Tuning a nanobody against a Paenibacillaceae DUF2489 protein

The target was a DUF2489 domain-containing protein from Paenibacillaceae, or possibly one domain of it: MTDMDQNNIEEAIKVLEDMITERIPIHLGCHLLSAMHHSGNELIWYDFDEYYYDLSDIPLPGEYELWNQEALKIKLKKLEENKESVLSMAKKMLDEIKGL

The starting nanobody, numbered sequentially rather than by an antibody scheme, was: QVQLVESGGGLVQPGGSLRLSCAASGSNFILRSTGWYRQAPGKQRELVAHILFSGEIIYADSVKGRFTISRDNAKNTVYLQMNSLKPEDTAVYYCNEKYVGSLLNTDPDDYYQTSWGQGTQVTVSS

This is the structural model for those sequences.
């Protein structure tokens, strides 16, 4: 199997921990993880891709001011409705990175 | 730190065209969102066009159909093609970039960074 870069592993762990402890919004965490994703470790990332696709259209906090505020409310409600599922996925990913 | 340098402004007659460039240099980016804003004398700065973190593009209603934003990743440059220019487009145009460049040893409150260019003047006058 191809290998994840050691820097990417450390960054992924940090992002996952920041998501789980709610130090960052979960959709920021998902965007950061997507930017790190490299071929060759598909088992860890398989469930992530499905969750990320569903959340990828939600604006990040630095962009909220660019959106119509009523449309933003709808996007952020979608984010909240998915929060528990995404955090469960993040915990599973973190356990797999640390434990396998 | 990201440095932004705008170019391409100038004086043009109504109906004319200009192409603005925003060249970025500096840190590696994990995520970035780049756009153009403008400010006319005595008015508040307003959005013109923005390429979001997702790659989606937003335009102000006043420029839709006339202006096009695009990115050349190889040159690390964002462009604003301005066609059918009107006197009300006269303003200083600013490039803005929101980005995440570093995660390790960085407090999550500090992940987002923002940079502005110094601006380039666009004047549409007969």
């Amino acid at each position: 199997m191809t290998d994840m870069d050691q820097n990417n592993i450390e960054e992924a762990i940090k992002v996952l921990e920041d998501m789980i402890t709610e130090r960052i919004p979960i959709h920021l965490g998902c965007h950061l993880l997507s930017a790190m994703h490299h071929s060759g470790n598909e088992l860890i990332w398989y469930d992530f891709d499905e969750y990320y696709y569903d959340l990828s259209d939600i604006p990040l906090p630095g962009e909220y001011e660019l959106w119509n505020q009523e449309a933003l409310k709808i996007k952020l409600k979608k984010l909240e409705e998915n929060k528990e599922s995404v955090l469960s996925m993040a915990k599973k990913m973190l356990d797999e990175i640390k434990g396998l | 730190q990201v440095q932004l340098v705008e170019s391409g402004g100038g004086l043009v007659q109504p109906g004319g065209s200009l192409r603005l460039s925003c060249a970025a240099s500096g840190s590696n980016f994990i995520l970035r969102s780049t756009g153009w804003y403008r400010q006319a004398p005595g008015k508040q700065r307003e959005l013109v066009a923005h390429i979001l973190f997702s790659g989606e593009i937003i335009y102000a209603d006043s420029v839709k159909g006339r202006f096009t934003i695009s990115r050349d990743n190889a040159k690390n440059t964002v462009y604003l093609q301005m066609n059918s220019l009107k006197p009300e487009d006269t303003a200083v145009y600013y490039c803005n970039e929101k980005y995440v460049g570093s995660l390790l040893n960085t407090d999550p409150d500090d992940y987002y960074q923002t940079s502005w260019g110094q601006g380039t003047q666009v004047t549409v006058s007969s």

All structures and binding effects described here were computed, and nothing was measured.

The first mutant, F53S+S54N+L103V+Y111T, was predicted to be severely damaging. In the starting design, CDR2's Phe53 had rested on target Leu60 and Glu63, while CDR3's Leu103 and Tyr111 met target Leu32, the tyrosine also hydrogen-bonding to Lys14 and Asp18. No reliable pose emerged, plausibly because several large contacting side chains shrank at once. The starting design remained the current lead.

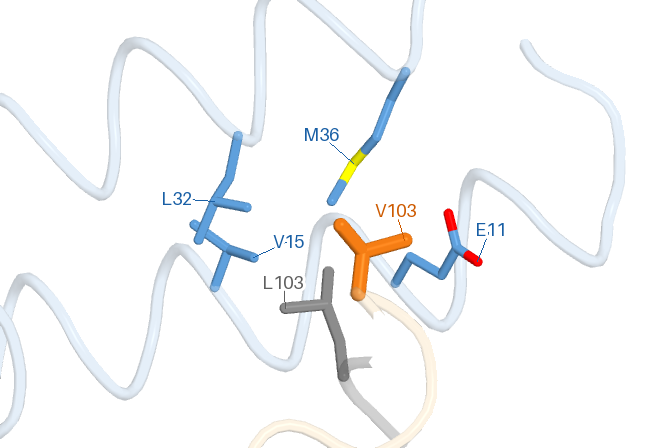
L103V is shown with the old side chain in gray, the new one in orange, and target Glu11, Val15, Leu32 and Met36 in blue. The close-ups each come from a single predicted structure, whose polar contacts are dashed; a bond that most other predictions lack is treated as absent in the text.

S33K+F53W was expected to reduce affinity. Both Ser33 in CDR1 and the backbone of Phe53 had hydrogen-bonded to target Glu63. Larger side chains may have crowded that spot, though the mutant could not be placed with confidence.

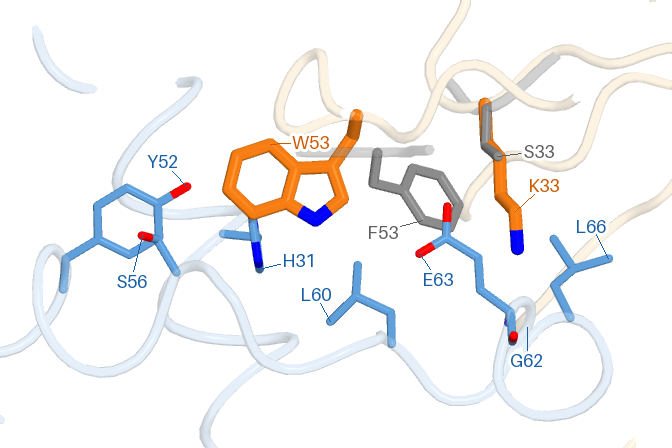
S33K+F53W is laid onto the earlier pose near target Leu60, Glu63 and Leu66.

The CDR3 pair K98H+L103Y was predicted to be tolerated, leaving the current lead in place. His98 had little of the lysine's contact with target Gly62. Tyr103 kept target Leu32 and reached Lys14, Val15 and Asp18, but the salt bridge from binder Asp107 to target Arg23 disappeared, so gains and losses may have cancelled.

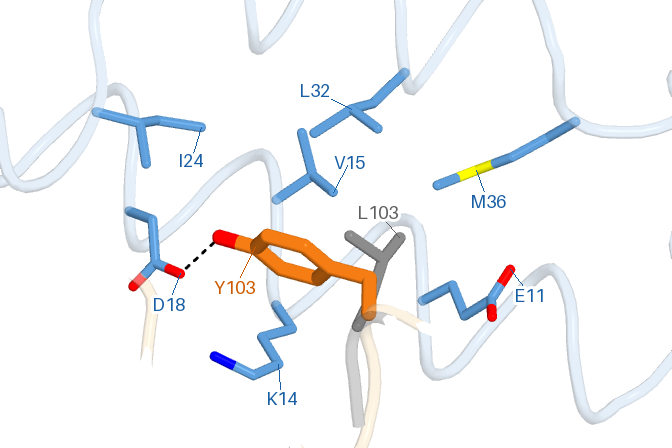
L103Y appears beside target Lys14, Val15, Asp18 and Leu32.

For S33V+H50L+L52N+Y111E, the prediction was a large drop in affinity, with no dependable pose. The first three replacements altered residues facing target Glu63, Leu66 and Trp67. The last put a negative charge where tyrosine had bonded to target Asp18, a likely source of repulsion.

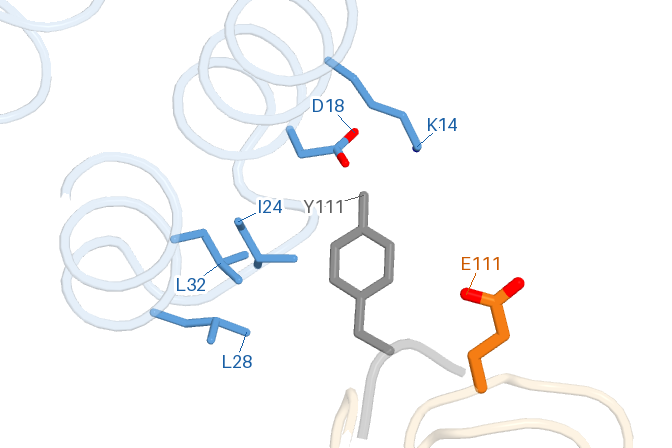
Y111E is laid onto the earlier pose by target Lys14, Asp18 and Ile24.

L52Y+I58L+N105G+Y112N was predicted to be damaging. In CDR2, Tyr52 added contact with target Leu66 as Leu58 drew away from it. In CDR3, position 105 made no lasting contact either way, while Asn112 lost the tyrosine's packing against target Leu28. The Asp107 salt bridge also went, leaving several possible causes.

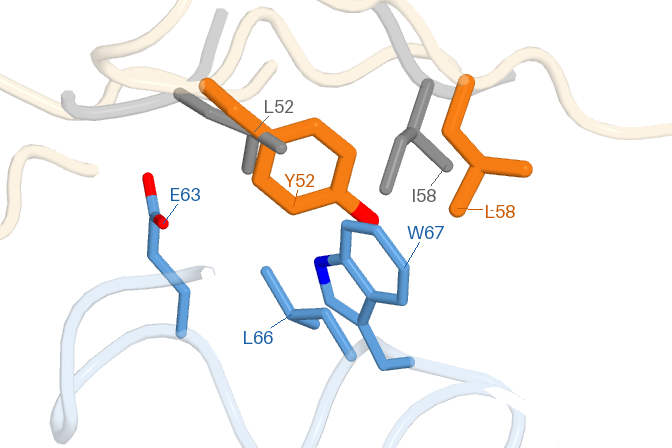
L52Y+I58L is shown with target Glu63, Leu66 and Trp67.

Little change in affinity was expected from I58L+T106N+P108I+Y112F, and it was not kept. Phe112 spread from target Leu28 onto Leu60, Pro61 and Gly62. Against that, Leu58 only grazed target Leu66, and CDR3 positions 106 and 108 let go of target Lys14, Asp18 and Arg23.

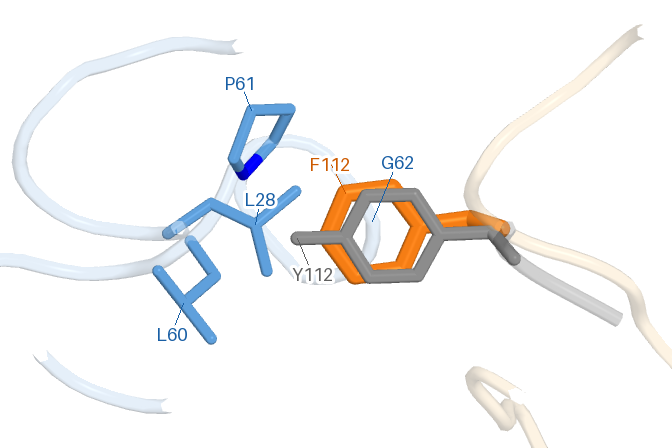
Y112F appears with target Leu28, Leu60, Pro61 and Gly62.

I58N+P108V was expected to reduce affinity. Ile58 had lain against target Leu66, and Pro108 against target Asp18 and Arg23. Asparagine is a poor partner for leucine, and losing proline can loosen a loop, but the pose was too uncertain to confirm either idea.

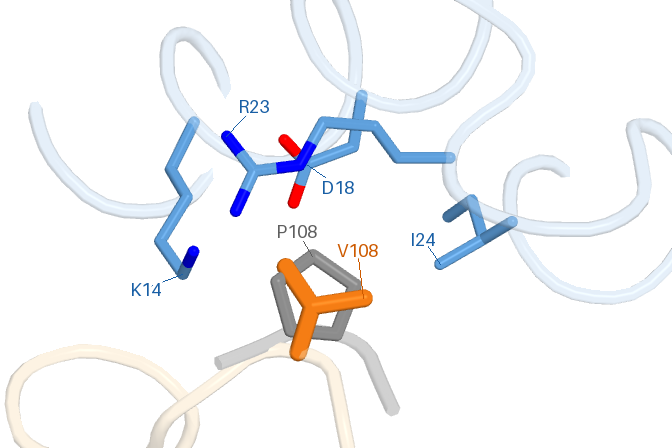
P108V is drawn near target Lys14, Asp18, Arg23 and Ile24.

I30R+T34S+D110N+Y112E was predicted to be advantageous and became the current lead. In CDR1, Arg30 preserved the isoleucine's contact with target Leu32 and added a salt bridge to Glu11, a job suited to a long side chain with a charged tip. Binder Ser102 also bonded to Glu11. Positions 34 and 110 had no stable contacts, and Glu112 gave up target Leu28. The arginine offered the simplest explanation, although it was never introduced alone.

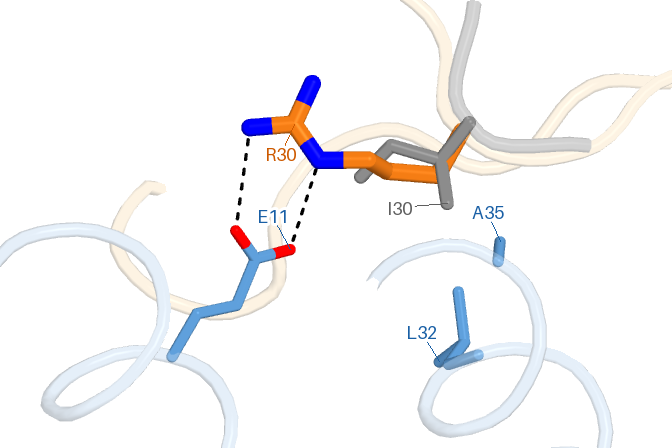
I30R is shown beside target Glu11, Leu32 and Ala35.

R30H+E56Y was expected to reduce affinity sharply, and no trustworthy pose was found. Histidine, shorter and mostly neutral, probably could not maintain the bridge to target Glu11. The bulky tyrosine in CDR2 may also have fitted badly where Glu56 had leaned on target Trp67.

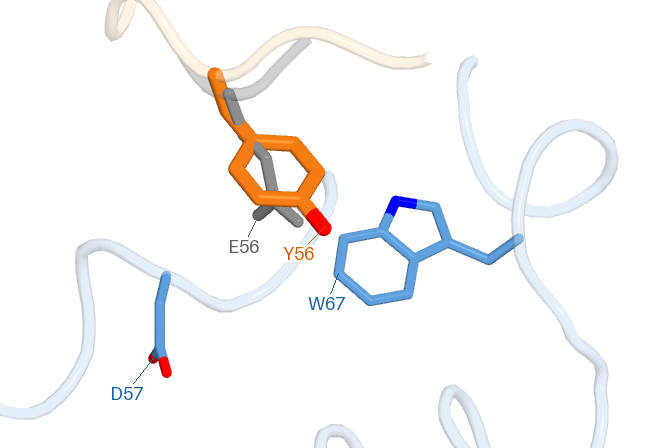
E56Y is laid onto the earlier pose next to target Asp57 and Trp67.

L31G+L104R was predicted to be tolerated but was not carried forward. Glycine removed the CDR1 leucine's packing against target His31 and Leu32. In possible compensation, Arg104 in CDR3 exchanged packing along target Glu10, Glu11 and Lys14 for a salt bridge to Glu10 and a hydrogen bond to Asn7.

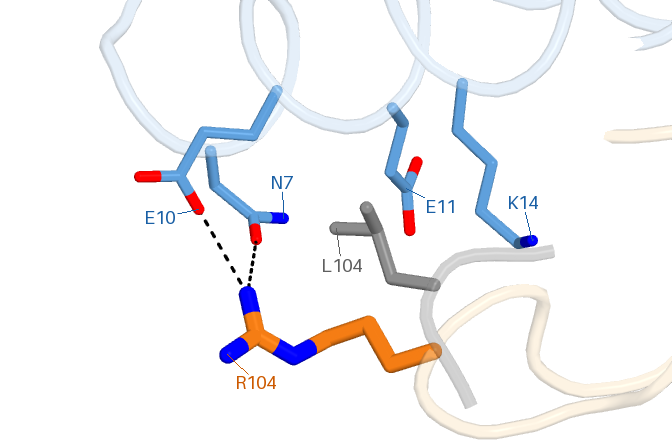
L104R appears with target Asn7, Glu10, Glu11 and Lys14.

With L52H+P108Q, predicted affinity stayed about level, and the current lead stood. His52 kept target Trp67, reached Asp57 and Pro59, and hydrogen-bonded to Glu63. Meanwhile, binder Phe53 lost its hold on Glu63, and Gln108 lacked the proline's contact with target Arg23.

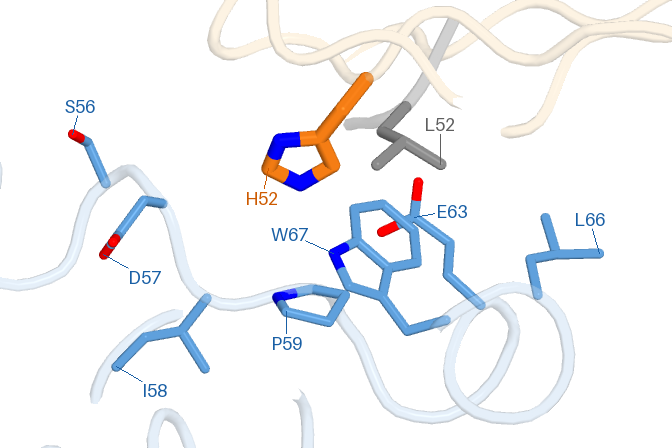
L52H is drawn among target Asp57, Pro59, Glu63 and Trp67.

S54N+L103N was also predicted to be tolerated and was set aside. Position 54 in CDR2 only skimmed the target before and after. Asn103 lost the leucine's hydrophobic contacts with target Val15, Ile24 and Leu32, and the Arg30 salt bridge broke. Restored hydrogen bonds from binder Thr106 and Tyr111 may have made up the difference.

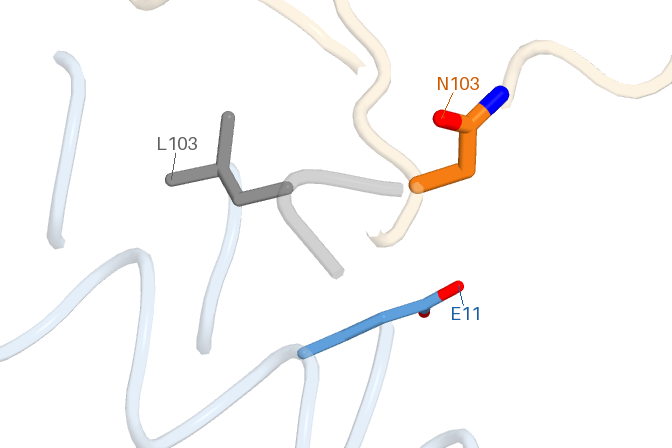
L103N is shown near target Glu11, with the old binder laid onto the new pose.

The mutant S54Y+I58E+V100D+L104H was predicted to be highly damaging. Ile58 had covered target Leu66 and Trp67, CDR3's Val100 had met target Leu28 and Leu32, and Leu104 had lain along the helix bearing Glu10. Pressing acids against hydrophobic patches was probably costly, but without a credible pose the blame could not be divided.

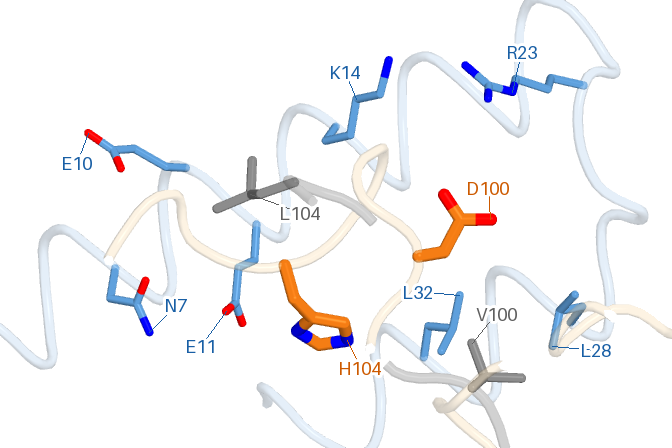
V100D+L104H appears with target Glu10, Glu11, Leu28 and Leu32.

R30K+L31A was expected to leave affinity much the same and was not adopted. Both shorter side chains merely brushed target His31 and Leu32, and the bridge to Glu11 vanished, while binder Ser33 and Tyr111 gained some packing. That salt bridge therefore seemed dispensable.

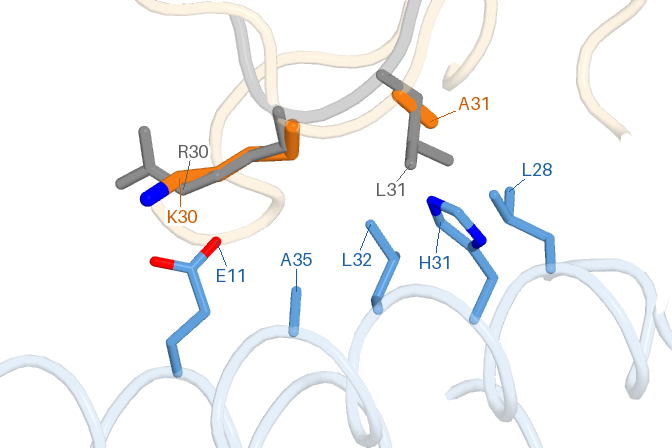
R30K+L31A is shown with target Glu11, Leu28, His31 and Leu32.

L52F+Y111F was expected to enhance affinity, and it took over as the current lead. Phe52 retained target Glu63 and Trp67 and added Leu66, suggesting that a ring covered this patch more fully than leucine. In the preceding lead, Tyr111 had rested on target Pro25 and Leu28 without hydrogen bonds, so its hydroxyl may have been cheap to lose. Phe111 kept those contacts and added target Ile24.

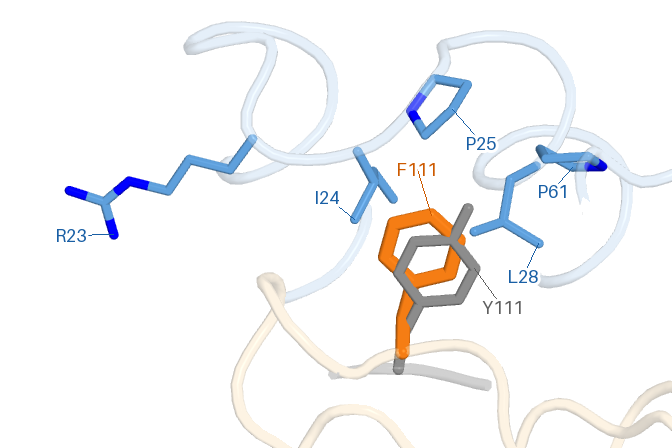
Y111F is drawn beside target Ile24, Pro25 and Leu28.

F52Q+E56D was predicted to be damaging. Gln52 gained a hydrogen bond to target Trp67 but lost Leu66, and the shorter Asp56 no longer reached the tryptophan. The new polar bond apparently did not repay the lost packing.

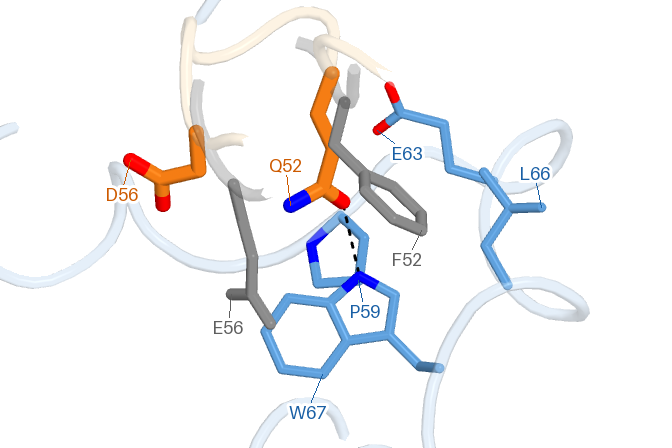
F52Q+E56D appears with target Pro59, Glu63, Leu66 and Trp67.

E56V+L104Q was predicted to be tolerated, without displacing the current lead. Valine lay against target Trp67 as glutamate had, hinting that contact mattered more than charge there. Gln104 left target Glu10, Glu11 and Lys14 at little apparent cost.

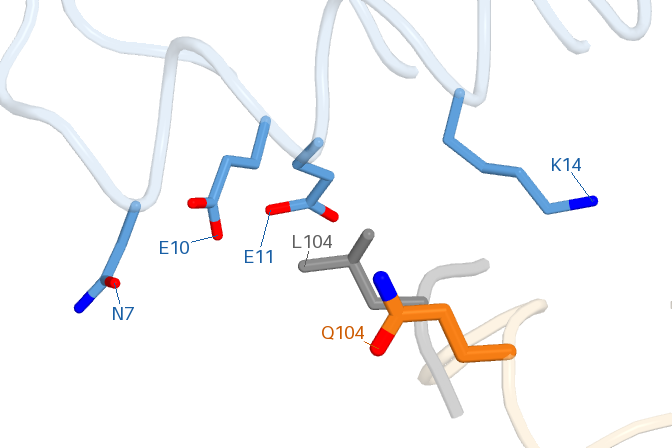
L104Q is shown near target Asn7, Glu10, Glu11 and Lys14.

S54N+F111Y was expected to enhance affinity and became the current lead. The restored tyrosine hydrogen-bonded to target Lys14 and Asp18, which phenylalanine's side chain cannot do, and binder Thr106 regained its backbone bond to Lys14. Asn54 only grazed target Ser56 and Asp57, making the hydroxyl the likelier contributor, though the two replacements were not separated.

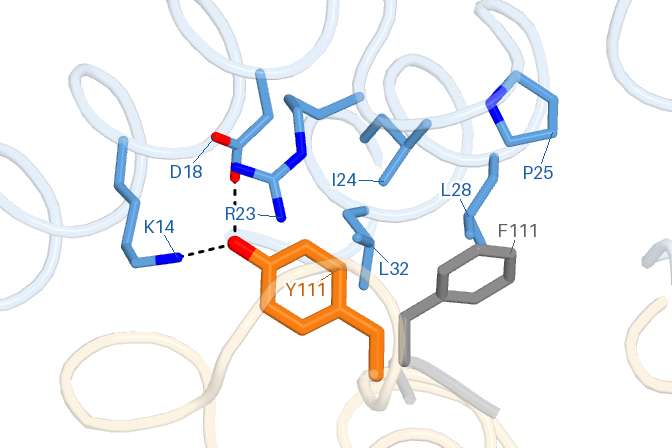
F111Y is drawn with target Lys14, Asp18 and Ile24.

A large loss of affinity was predicted for L103Y+T106S+P108N+Y111F. Phe111 lost the bonds to target Lys14 and Asp18, Ser106 slipped from Lys14, and Asn108 bonded to that lysine instead of packing against Asp18 and Arg23. The Asp107 salt bridge broke too. Tyr103 made broad contacts and had been tolerated earlier, so the combined disturbance of CDR3 was the more plausible cause.

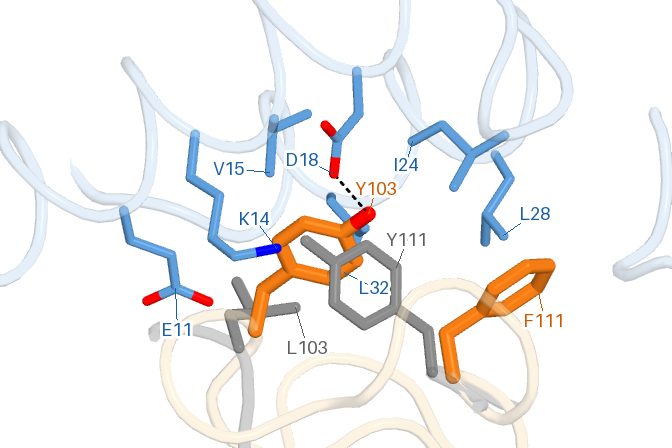
L103Y+Y111F appears among target Lys14, Asp18, Ile24 and Leu32.

The best design overall carried I30R+T34S+L52F+S54N+D110N+Y112E. It had a confidently modelled interface and was predicted to be far better than the start: QVQLVESGGGLVQPGGSLRLSCAASGSNFRLRSSGWYRQAPGKQRELVAHIFFNGEIIYADSVKGRFTISRDNAKNTVYLQMNSLKPEDTAVYYCNEKYVGSLLNTDPDNYEQTSWGQGTQVTVSS

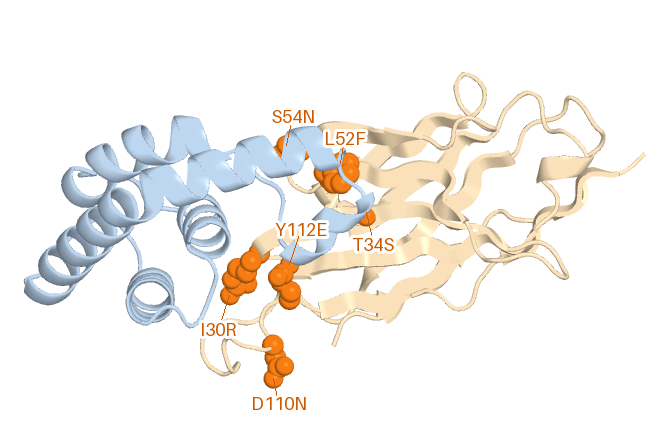
The final complex is shown with the target in pale blue, the binder in pale orange, and side chains that differ from the start as orange spheres.

The predictions favored a binder that covered the target's hydrophobic patches and paired with the charges around them. At target Glu63, Leu66 and Trp67, that meant phenylalanines at binder positions 52 and 53, a small hydrogen-bonding Ser33, and a residue at 56 able to touch the tryptophan. Around target Leu32, binder Leu31, Val100 and Leu103 supplied nonpolar packing. At target Lys14, Asp18 and Arg23, the preferred arrangement was Tyr111 supported by Thr106, Pro108 and the acidic Asp107 and Asp109. Arg30 complemented target Glu11, although lysine was tolerated, and positions 31, 103 and 104 had some latitude.

The predictions disfavored mutants that put acids at binder positions 58 and 100, removed the ring at 111, placed an amide side chain at 52, or replaced Phe53, as well as the joint change at 103, 106, 108 and 111. All of these replacements came in combinations, so they were warnings about the mutants more than verdicts on single residues.